User: The target is a tRNA-(MS[2]IO[6]A)-hydroxylase (MiaE)-like protein: MARWFARRRRPGTQTPRLRSREDAVQATRVDLHELAPSTADYLGQVAQLQLGFFMTLSFAVEHAPNDADRETVAEAAATALRKHQALLAWLRRTSDDPGAVLEPYARTRDEFQAILRTGTWDELLLGVLVARGFLDEFFAQLARGLDGADARDLAAIVAPGPEEDPLVGILHRVIATHPERASTLAMWGRRLLGDTMLVARSALVTESKALPDDARVEPVYTELIANHTRRMDALGLTA

The starting binder is a nanobody: DVQLQASGGGSVQAGGSLRLSCVASQNISSFYFMGWYRQVPGSQRERVALIFLDNINYAGSVEGRFTISRDNAKNSIYLQMNNLKPEDSAVYYCRALGDDDYWGQGTQVTVSS

The two are predicted to dock like this:
Amino acid sequence: MARWFARRRRPGTQTPRLRSREDAVQATRVDLHELAPSTADYLGQVAQLQLGFFMTLSFAVEHAPNDADRETVAEAAATALRKHQALLAWLRRTSDDPGAVLEPYARTRDEFQAILRTGTWDELLLGVLVARGFLDEFFAQLARGLDGADARDLAAIVAPGPEEDPLVGILHRVIATHPERASTLAMWGRRLLGDTMLVARSALVTESKALPDDARVEPVYTELIANHTRRMDALGLTA
Amino acid sequence: DVQLQASGGGSVQAGGSLRLSCVASQNISSFYFMGWYRQVPGSQRERVALIFLDNINYAGSVEGRFTISRDNAKNSIYLQMNNLKPEDSAVYYCRALGDDDYWGQGTQVTVSS
Repeated sequence: MARWFARRRRPGTQTPRLRSREDAVQATRVDLHELAPSTADYLGQVAQLQLGFFMTLSFAVEHAPNDADRETVAEAAATALRKHQALLAWLRRTSDDPGAVLEPYARTRDEFQAILRTGTWDELLLGVLVARGFLDEFFAQLARGLDGADARDLAAIVAPGPEEDPLVGILHRVIATHPERASTLAMWGRRLLGDTMLVARSALVTESKALPDDARVEPVYTELIANHTRRMDALGLTA
Repeated sequence: DVQLQASGGGSVQAGGSLRLSCVASQNISSFYFMGWYRQVPGSQRERVALIFLDNINYAGSVEGRFTISRDNAKNSIYLQMNNLKPEDSAVYYCRALGDDDYWGQGTQVTVSS
């Protein structure tokens, strides 16, 4: 008996449930080809997210408490800007109307970056570390599912760098100096992970236009959540 | 207006090494990324190695055997290819993305068993 859900108003904030799988990896792999958007939609989303990170980090530069931290945050902002510029250059080469590709994703960019700016300066930096860490890895993996071998090279632009995120050093010092902040930062990180996962999920395409099936996305999210937990553990924060 | 000159190809026996060079006609720090691609007749070009900022990405088939590097003073990138296999035989192209997408003329690599 076929059962259908013709229309469901999902309660906001539902995230895919994490399942611990040892994964006989081959048996449960997500088919990235079936979940990836078009290359144009990929470029629009990621270029807008990187611009949003640049805008938020530029705000953090302006409000930095000292010049050493200002310089560190400026480097983080520069990295986001360079990713945006490379993605935009790619989009201009491959689209007749880059503005039309970017425009649908501007509101989501602004809404997400507004959430990142709601806290104190240290909370803003943690939020960027959480969101950028997750989304850069997510979109680098998603790029493998794009049509065309050339488009899959976008992963190299988007992926996190080999060196430790420069914001980690600032956050270590903040937590060491103000250990009473750890509980608040940990709660903030958990909130931001949830919002970040919704942004990531909105980038996925399904055959029904509904949210992707949990079993199809869980292996990707499991790895990304594990890496998020390692980043939080490195700061001495509970994920 | 940007020119990329690829060189260093040739014929080698399996297990041998070659070093490819790509010289740009402008300061390579002005590009967003540079890389090496290869193509066998009848196939699409495939990425071999790519540099973006500090990120280096290798195709799985060459990881551990090939090394990409950059020398800004010489406006050049290089591809050191070690332990070459017959399936590495292809025309190798350098690429740079800047204000446009630039490709070199290519250099032939032939690996005999």

Where do they meet?

Model: The target offers a helical stretch from Glu75 to Arg93, another from Asp150 to Ile157, and a loop from Ala159 to Glu163. Numbering is sequential along each chain, with no antibody scheme. All structures and binding effects here are predictions and may be mistaken. Each design is compared with the template, the best binder so far.

User: Is Y32F an upgrade?

Model: No, more of a predicted sidegrade, so the template stays. In CDR1, Phe32 rests against the target's Arg82, Gln85, Ala86 and Ala89 just as Tyr32 does, suggesting that the hydroxyl adds little.

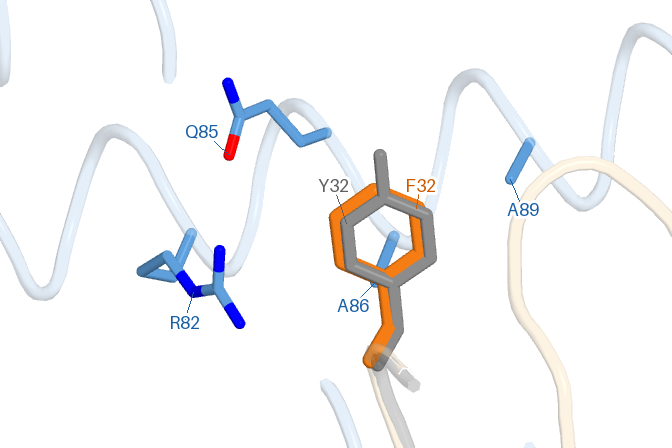
Y32F beside Arg82, Gln85, Ala86 and Ala89, with the old side chain gray, the new one orange and target residues blue. Each close-up shows one of several predicted models, with close polar atoms joined by dashes; the text goes by what most predictions agree on, which may be fewer bonds.

User: True or false: Y32F+F33W is predicted to bind less tightly than the template.

Model: True, far less tightly, with no dependable binding position. Since Y32F alone is tolerated, suspicion falls on Trp33. The original Phe33 lies against the target's Trp90 and Ile157, where a larger ring may not fit.

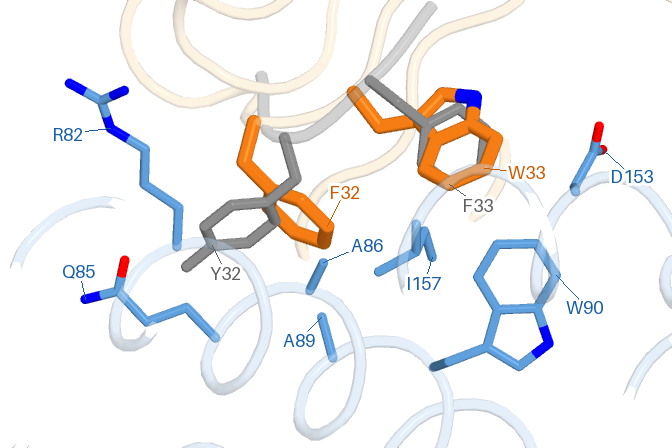
Y32F+F33W with target residues including Arg82, Trp90 and Ile157.

User: Does N55S strengthen or weaken the complex?

Model: Neither, by prediction, and it is not kept. Asn55 in CDR2 hydrogen-bonds to the target's backbone at Ala156, Ala159 and Gly161, whereas serine only grazes Pro160, Gly161 and Pro162. Those bonds seem dispensable.

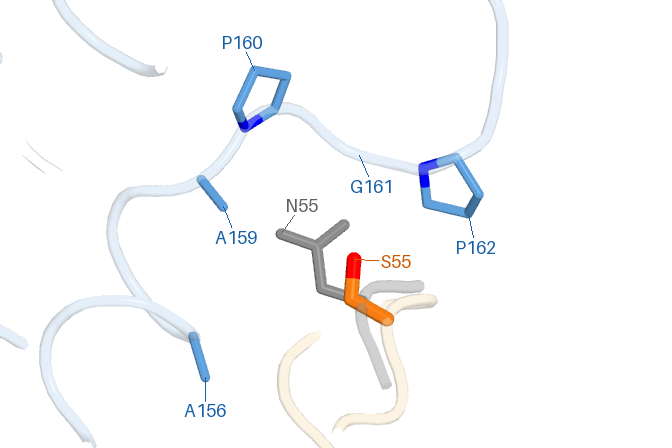
N55S beside Ala156 and the target loop from Ala159 to Pro162.

User: Does F52Y sacrifice binding strength?

Model: Yes, a great deal of predicted strength, and the binder's placement becomes uncertain. Phe52 in CDR2 nestles against the target's Lys83, Ala86 and Ile157. An added hydroxyl may be crowded there, or buried without a partner.

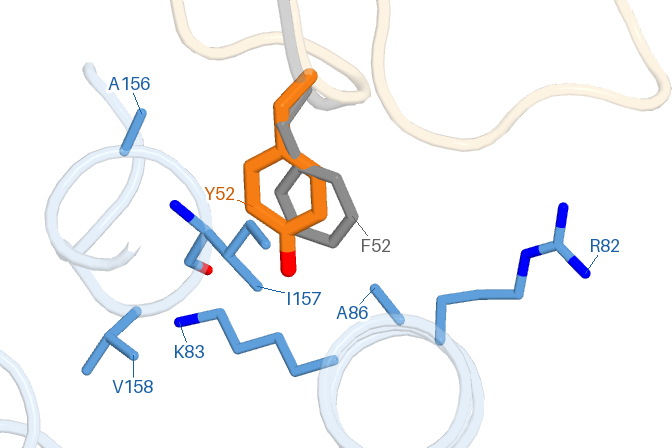
F52Y laid onto the earlier design's pose, near Lys83, Ala86 and Ile157.

User: Is N55Y+R95Q an upgrade?

Model: No, a predicted sidegrade, though the binder docks differently. Asn55's backbone bonds disappear, as do the salt bridges from Arg95 in CDR3 to the target's Asp150 and Asp153. Tyr55 instead meets Pro16, Met197 and Tyr221 and hydrogen-bonds to Arg201, while Gln95 brushes Arg190. The tie therefore says little about the original site, and the template stays.

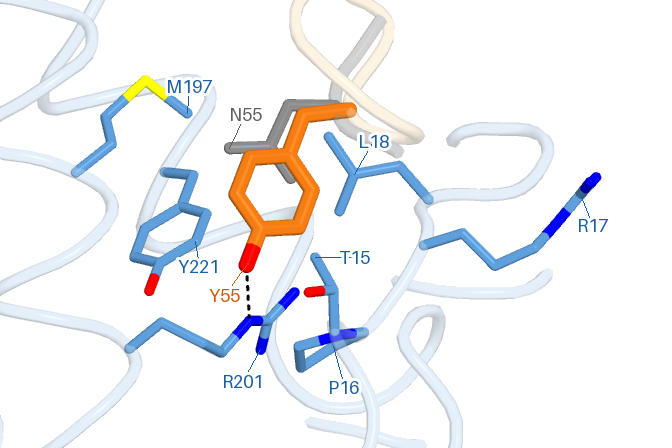
N55Y near Pro16, Met197, Arg201 and Tyr221, with the old binder laid onto the new pose.

User: True or false: L97F is predicted to bind less tightly than the template.

Model: False; it is expected to bind more tightly and becomes the template. Leu97 in CDR3 only skims the target's Ala86 and Trp90, while phenylalanine settles against Ala89 and Trp90. Its broad ring probably covers this nonpolar patch better.

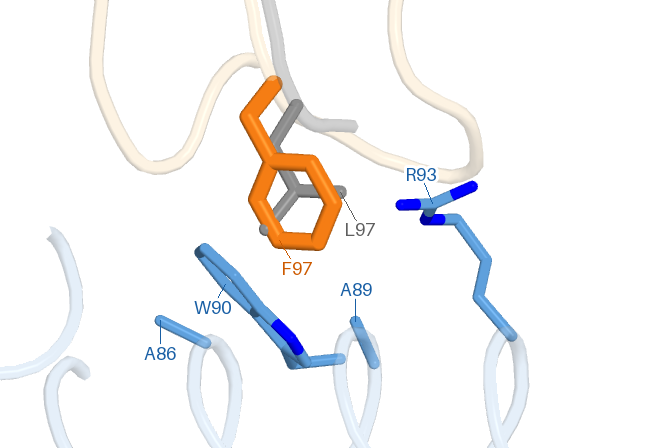
L97F beside Ala86, Ala89, Trp90 and Arg93.

User: With Phe97 in place, does F52Y strengthen or weaken the complex?

Model: It weakens the modelled complex greatly, again leaving no reliable docking. Phe52's spot among the target's Lys83, Ala86 and Ile157 seems to disfavor a hydroxyl in either background.

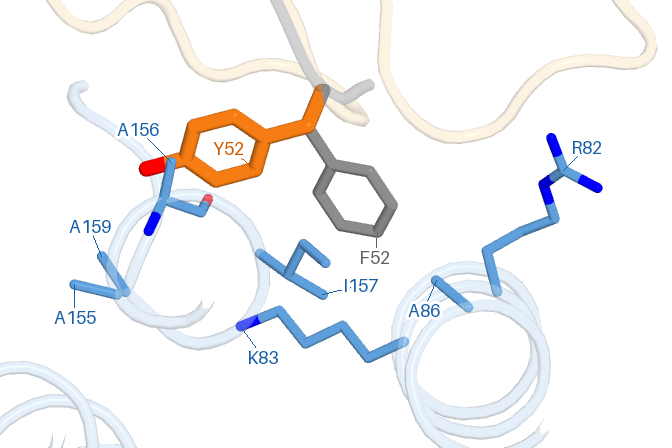
F52Y laid onto the earlier design's pose, with Lys83, Ala86 and Ile157 among the residues drawn.

User: Does F33K+D100T sacrifice binding strength?

Model: Yes, the predicted loss is large, and the binder repositions. Phe33's contact with the target's Trp90 and Ile157 goes, along with the salt bridge from Asp100 in CDR3 to Arg93. Lys33 pairs with Asp195 instead, and Thr100 lightly touches Arg191. A charge plausibly suits the old nonpolar spot poorly, but either change could be responsible.

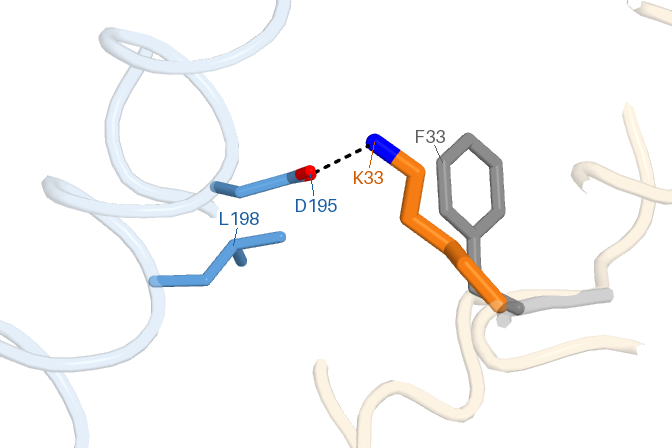
F33K near Asp195 and Leu198, with the old binder laid onto the new pose.

User: Is L53G+F97Y an upgrade?

Model: No, a steep predicted downgrade, with no convincing placement. Glycine removes the CDR2 side chain that leans on the target's Thr79 and Arg82, and tyrosine adds a polar group to the ring lying on Ala89 and Trp90. Either could do harm, and this design cannot separate them.

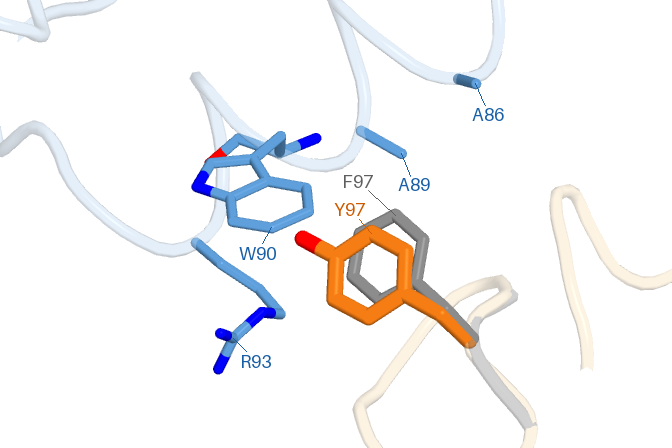
F97Y laid onto the earlier design's pose, near Ala86, Ala89, Trp90 and Arg93.

User: True or false: Y32S is predicted to bind less tightly than the template.

Model: True, much less tightly, and where it sits is unclear. Serine is probably too small to cover the target's Arg82, Gln85, Ala86 and Ala89 as Tyr32 does. With phenylalanine tolerated earlier, the ring appears to be what matters.

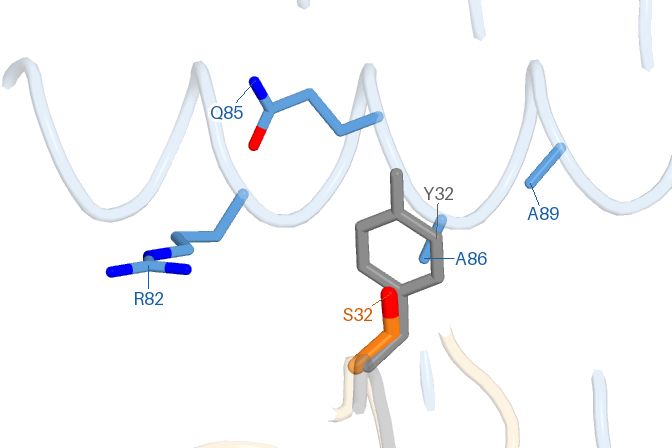
Y32S beside Arg82, Gln85, Ala86 and Ala89.

User: Does S29D+D54K strengthen or weaken the complex?

Model: It strengthens the predicted complex, and both changes enter the template. Neither Ser29 in CDR1 nor Asp54 in CDR2 has a consistent target contact beforehand. Now Lys54 forms a salt bridge with the target's Glu163, and Asp29 just reaches Arg82. Elsewhere, the binder's Asn55 gains a bond to Ala156's backbone, while Leu53 leaves Thr79. Both new charges complement their neighbors, though neither is tested alone.

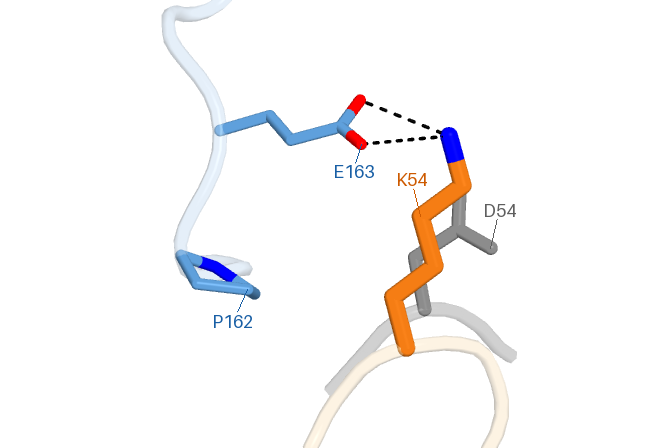
D54K beside Pro162 and Glu163.

User: Does R95L+D101L sacrifice binding strength?

Model: Yes, predicted strength drops. Arg95 gives up its salt bridge to the target's Asp153, and Leu95 finds no lasting partner. Leu101, also in CDR3, still touches Arg93 but cannot pair with its charge as Asp101 does. Asn55's bond to Ala156 goes too. The lost charge pairs are a likely cause, in unknown shares.

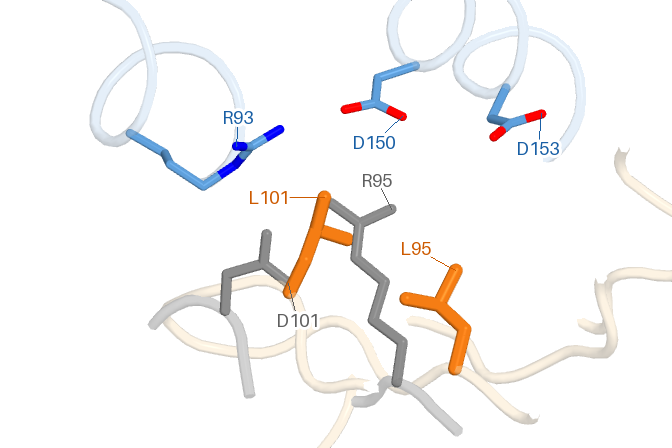
R95L+D101L beside Arg93, Asp150 and Asp153.

User: Is K54E+F97L an upgrade?

Model: No, a large predicted downgrade. Glu54 touches the target's Pro162 but puts a negative charge near Glu163, where lysine makes a salt bridge. Leu97 merely grazes Ala86 and Trp90, giving up the ring's fit against Ala89, Trp90 and Arg93. Repulsion and thinner contact may both contribute.

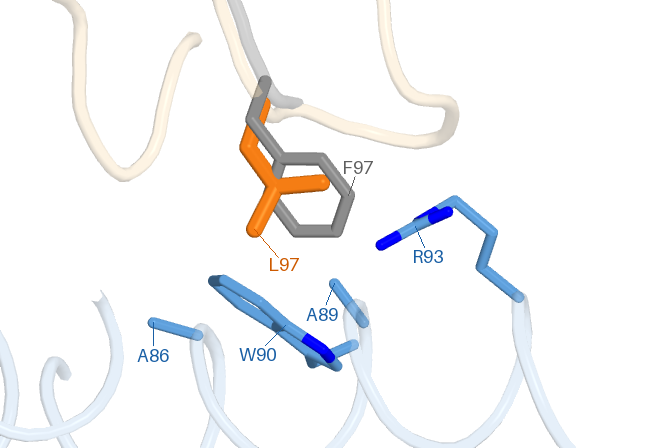
F97L with Ala86, Ala89, Trp90 and Arg93.

User: True or false: L53T+R95Q is predicted to bind less tightly than the template.

Model: True, far less tightly, with no trustworthy binding arrangement. Threonine is shorter and more polar than Leu53, which rests on the target's Arg82, and neutral glutamine cannot reproduce Arg95's salt bridge to Asp153. Which matters more is unresolved.

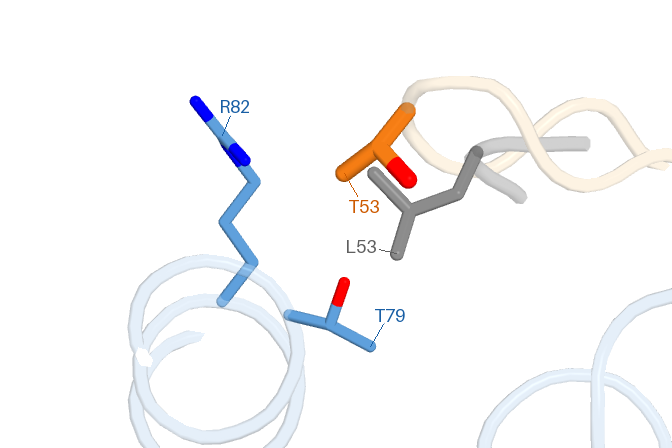
L53T beside Thr79 and Arg82.

User: Does F97L alone strengthen or weaken the complex?

Model: It weakens it in the prediction. Leucine makes only glancing contact with the target's Ala86, Trp90 and Arg93, where phenylalanine sits firmly on Ala89, Trp90 and Arg93. CDR2 contacts also rearrange, gaining at Thr79 and Arg82 but losing at Asp153, Ala156 and Glu163. The drop is milder than with K54E+F97L, suggesting that K54E carries its own cost.

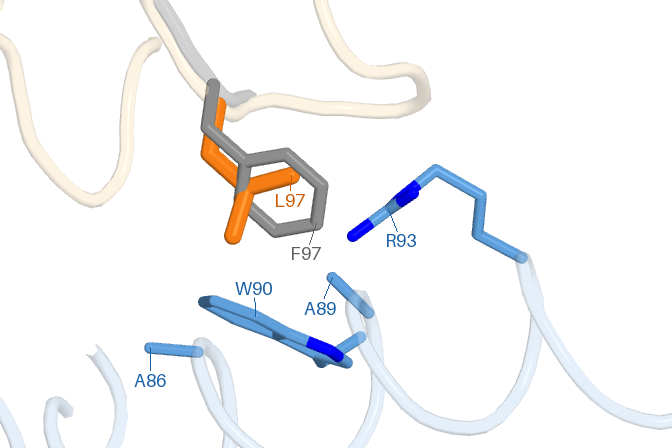
F97L alone beside Ala86, Ala89, Trp90 and Arg93.

User: Does F33L sacrifice binding strength?

Model: No, predicted strength improves greatly, and this becomes the template. Local contacts do not explain it: Phe33 presses on the target's Trp90 and Ile157, while Leu33 only brushes them and Ala156. Elsewhere, the binder's Asp29 and Phe31 gain backbone hydrogen bonds with Arg82, and Phe52 gains contact with it, although Asn55 loses its bond to Ala156. The smaller side chain may let the neighboring loops seat better.

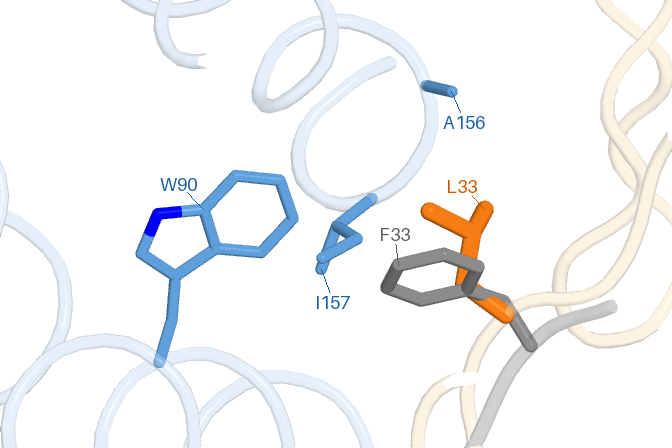
F33L beside Trp90, Ala156 and Ile157.

User: Which design is best overall?

Model: The one carrying S29D+F33L+D54K+L97F, which has a confidently modelled interface and is predicted to bind far better than the start: DVQLQASGGGSVQAGGSLRLSCVASQNIDSFYLMGWYRQVPGSQRERVALIFLKNINYAGSVEGRFTISRDNAKNSIYLQMNNLKPEDSAVYYCRAFGDDDYWGQGTQVTVSS

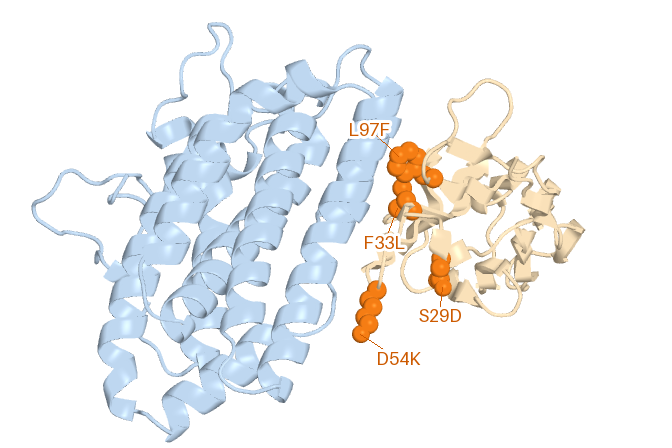
The whole final complex, with the target pale blue, the binder pale orange and side chains that differ from the start as orange spheres.

User: What does this target want from a binder?

Model: The predictions favor a nonpolar center with carefully sized side chains. That means an aromatic ring at binder position 32 along the target's Arg82 to Ala89, Phe52 against Lys83, Ala86 and Ile157, and Phe97 on Ala89 and Trp90. Position 33 does best with leucine among the residues tried.

Around that center, they favor matching charges: the binder's Lys54 facing Glu163, Arg47 and Arg95 facing Asp153 and Asp150, and Asp100 and Asp101 near Arg93. The framework's Tyr37 also hydrogen-bonds to Asp153, and Asp29 and Leu53 sit by Arg82. Support for these comes from contacts or combined changes, so it is less certain. Position 55 tolerates serine.

The predictions argue against serine at 32, tyrosine at 52 and leucine at 97. More tentatively, they discourage tryptophan or lysine at 33, an acid at 54, shrinking Leu53, and stripping the charges from CDR3.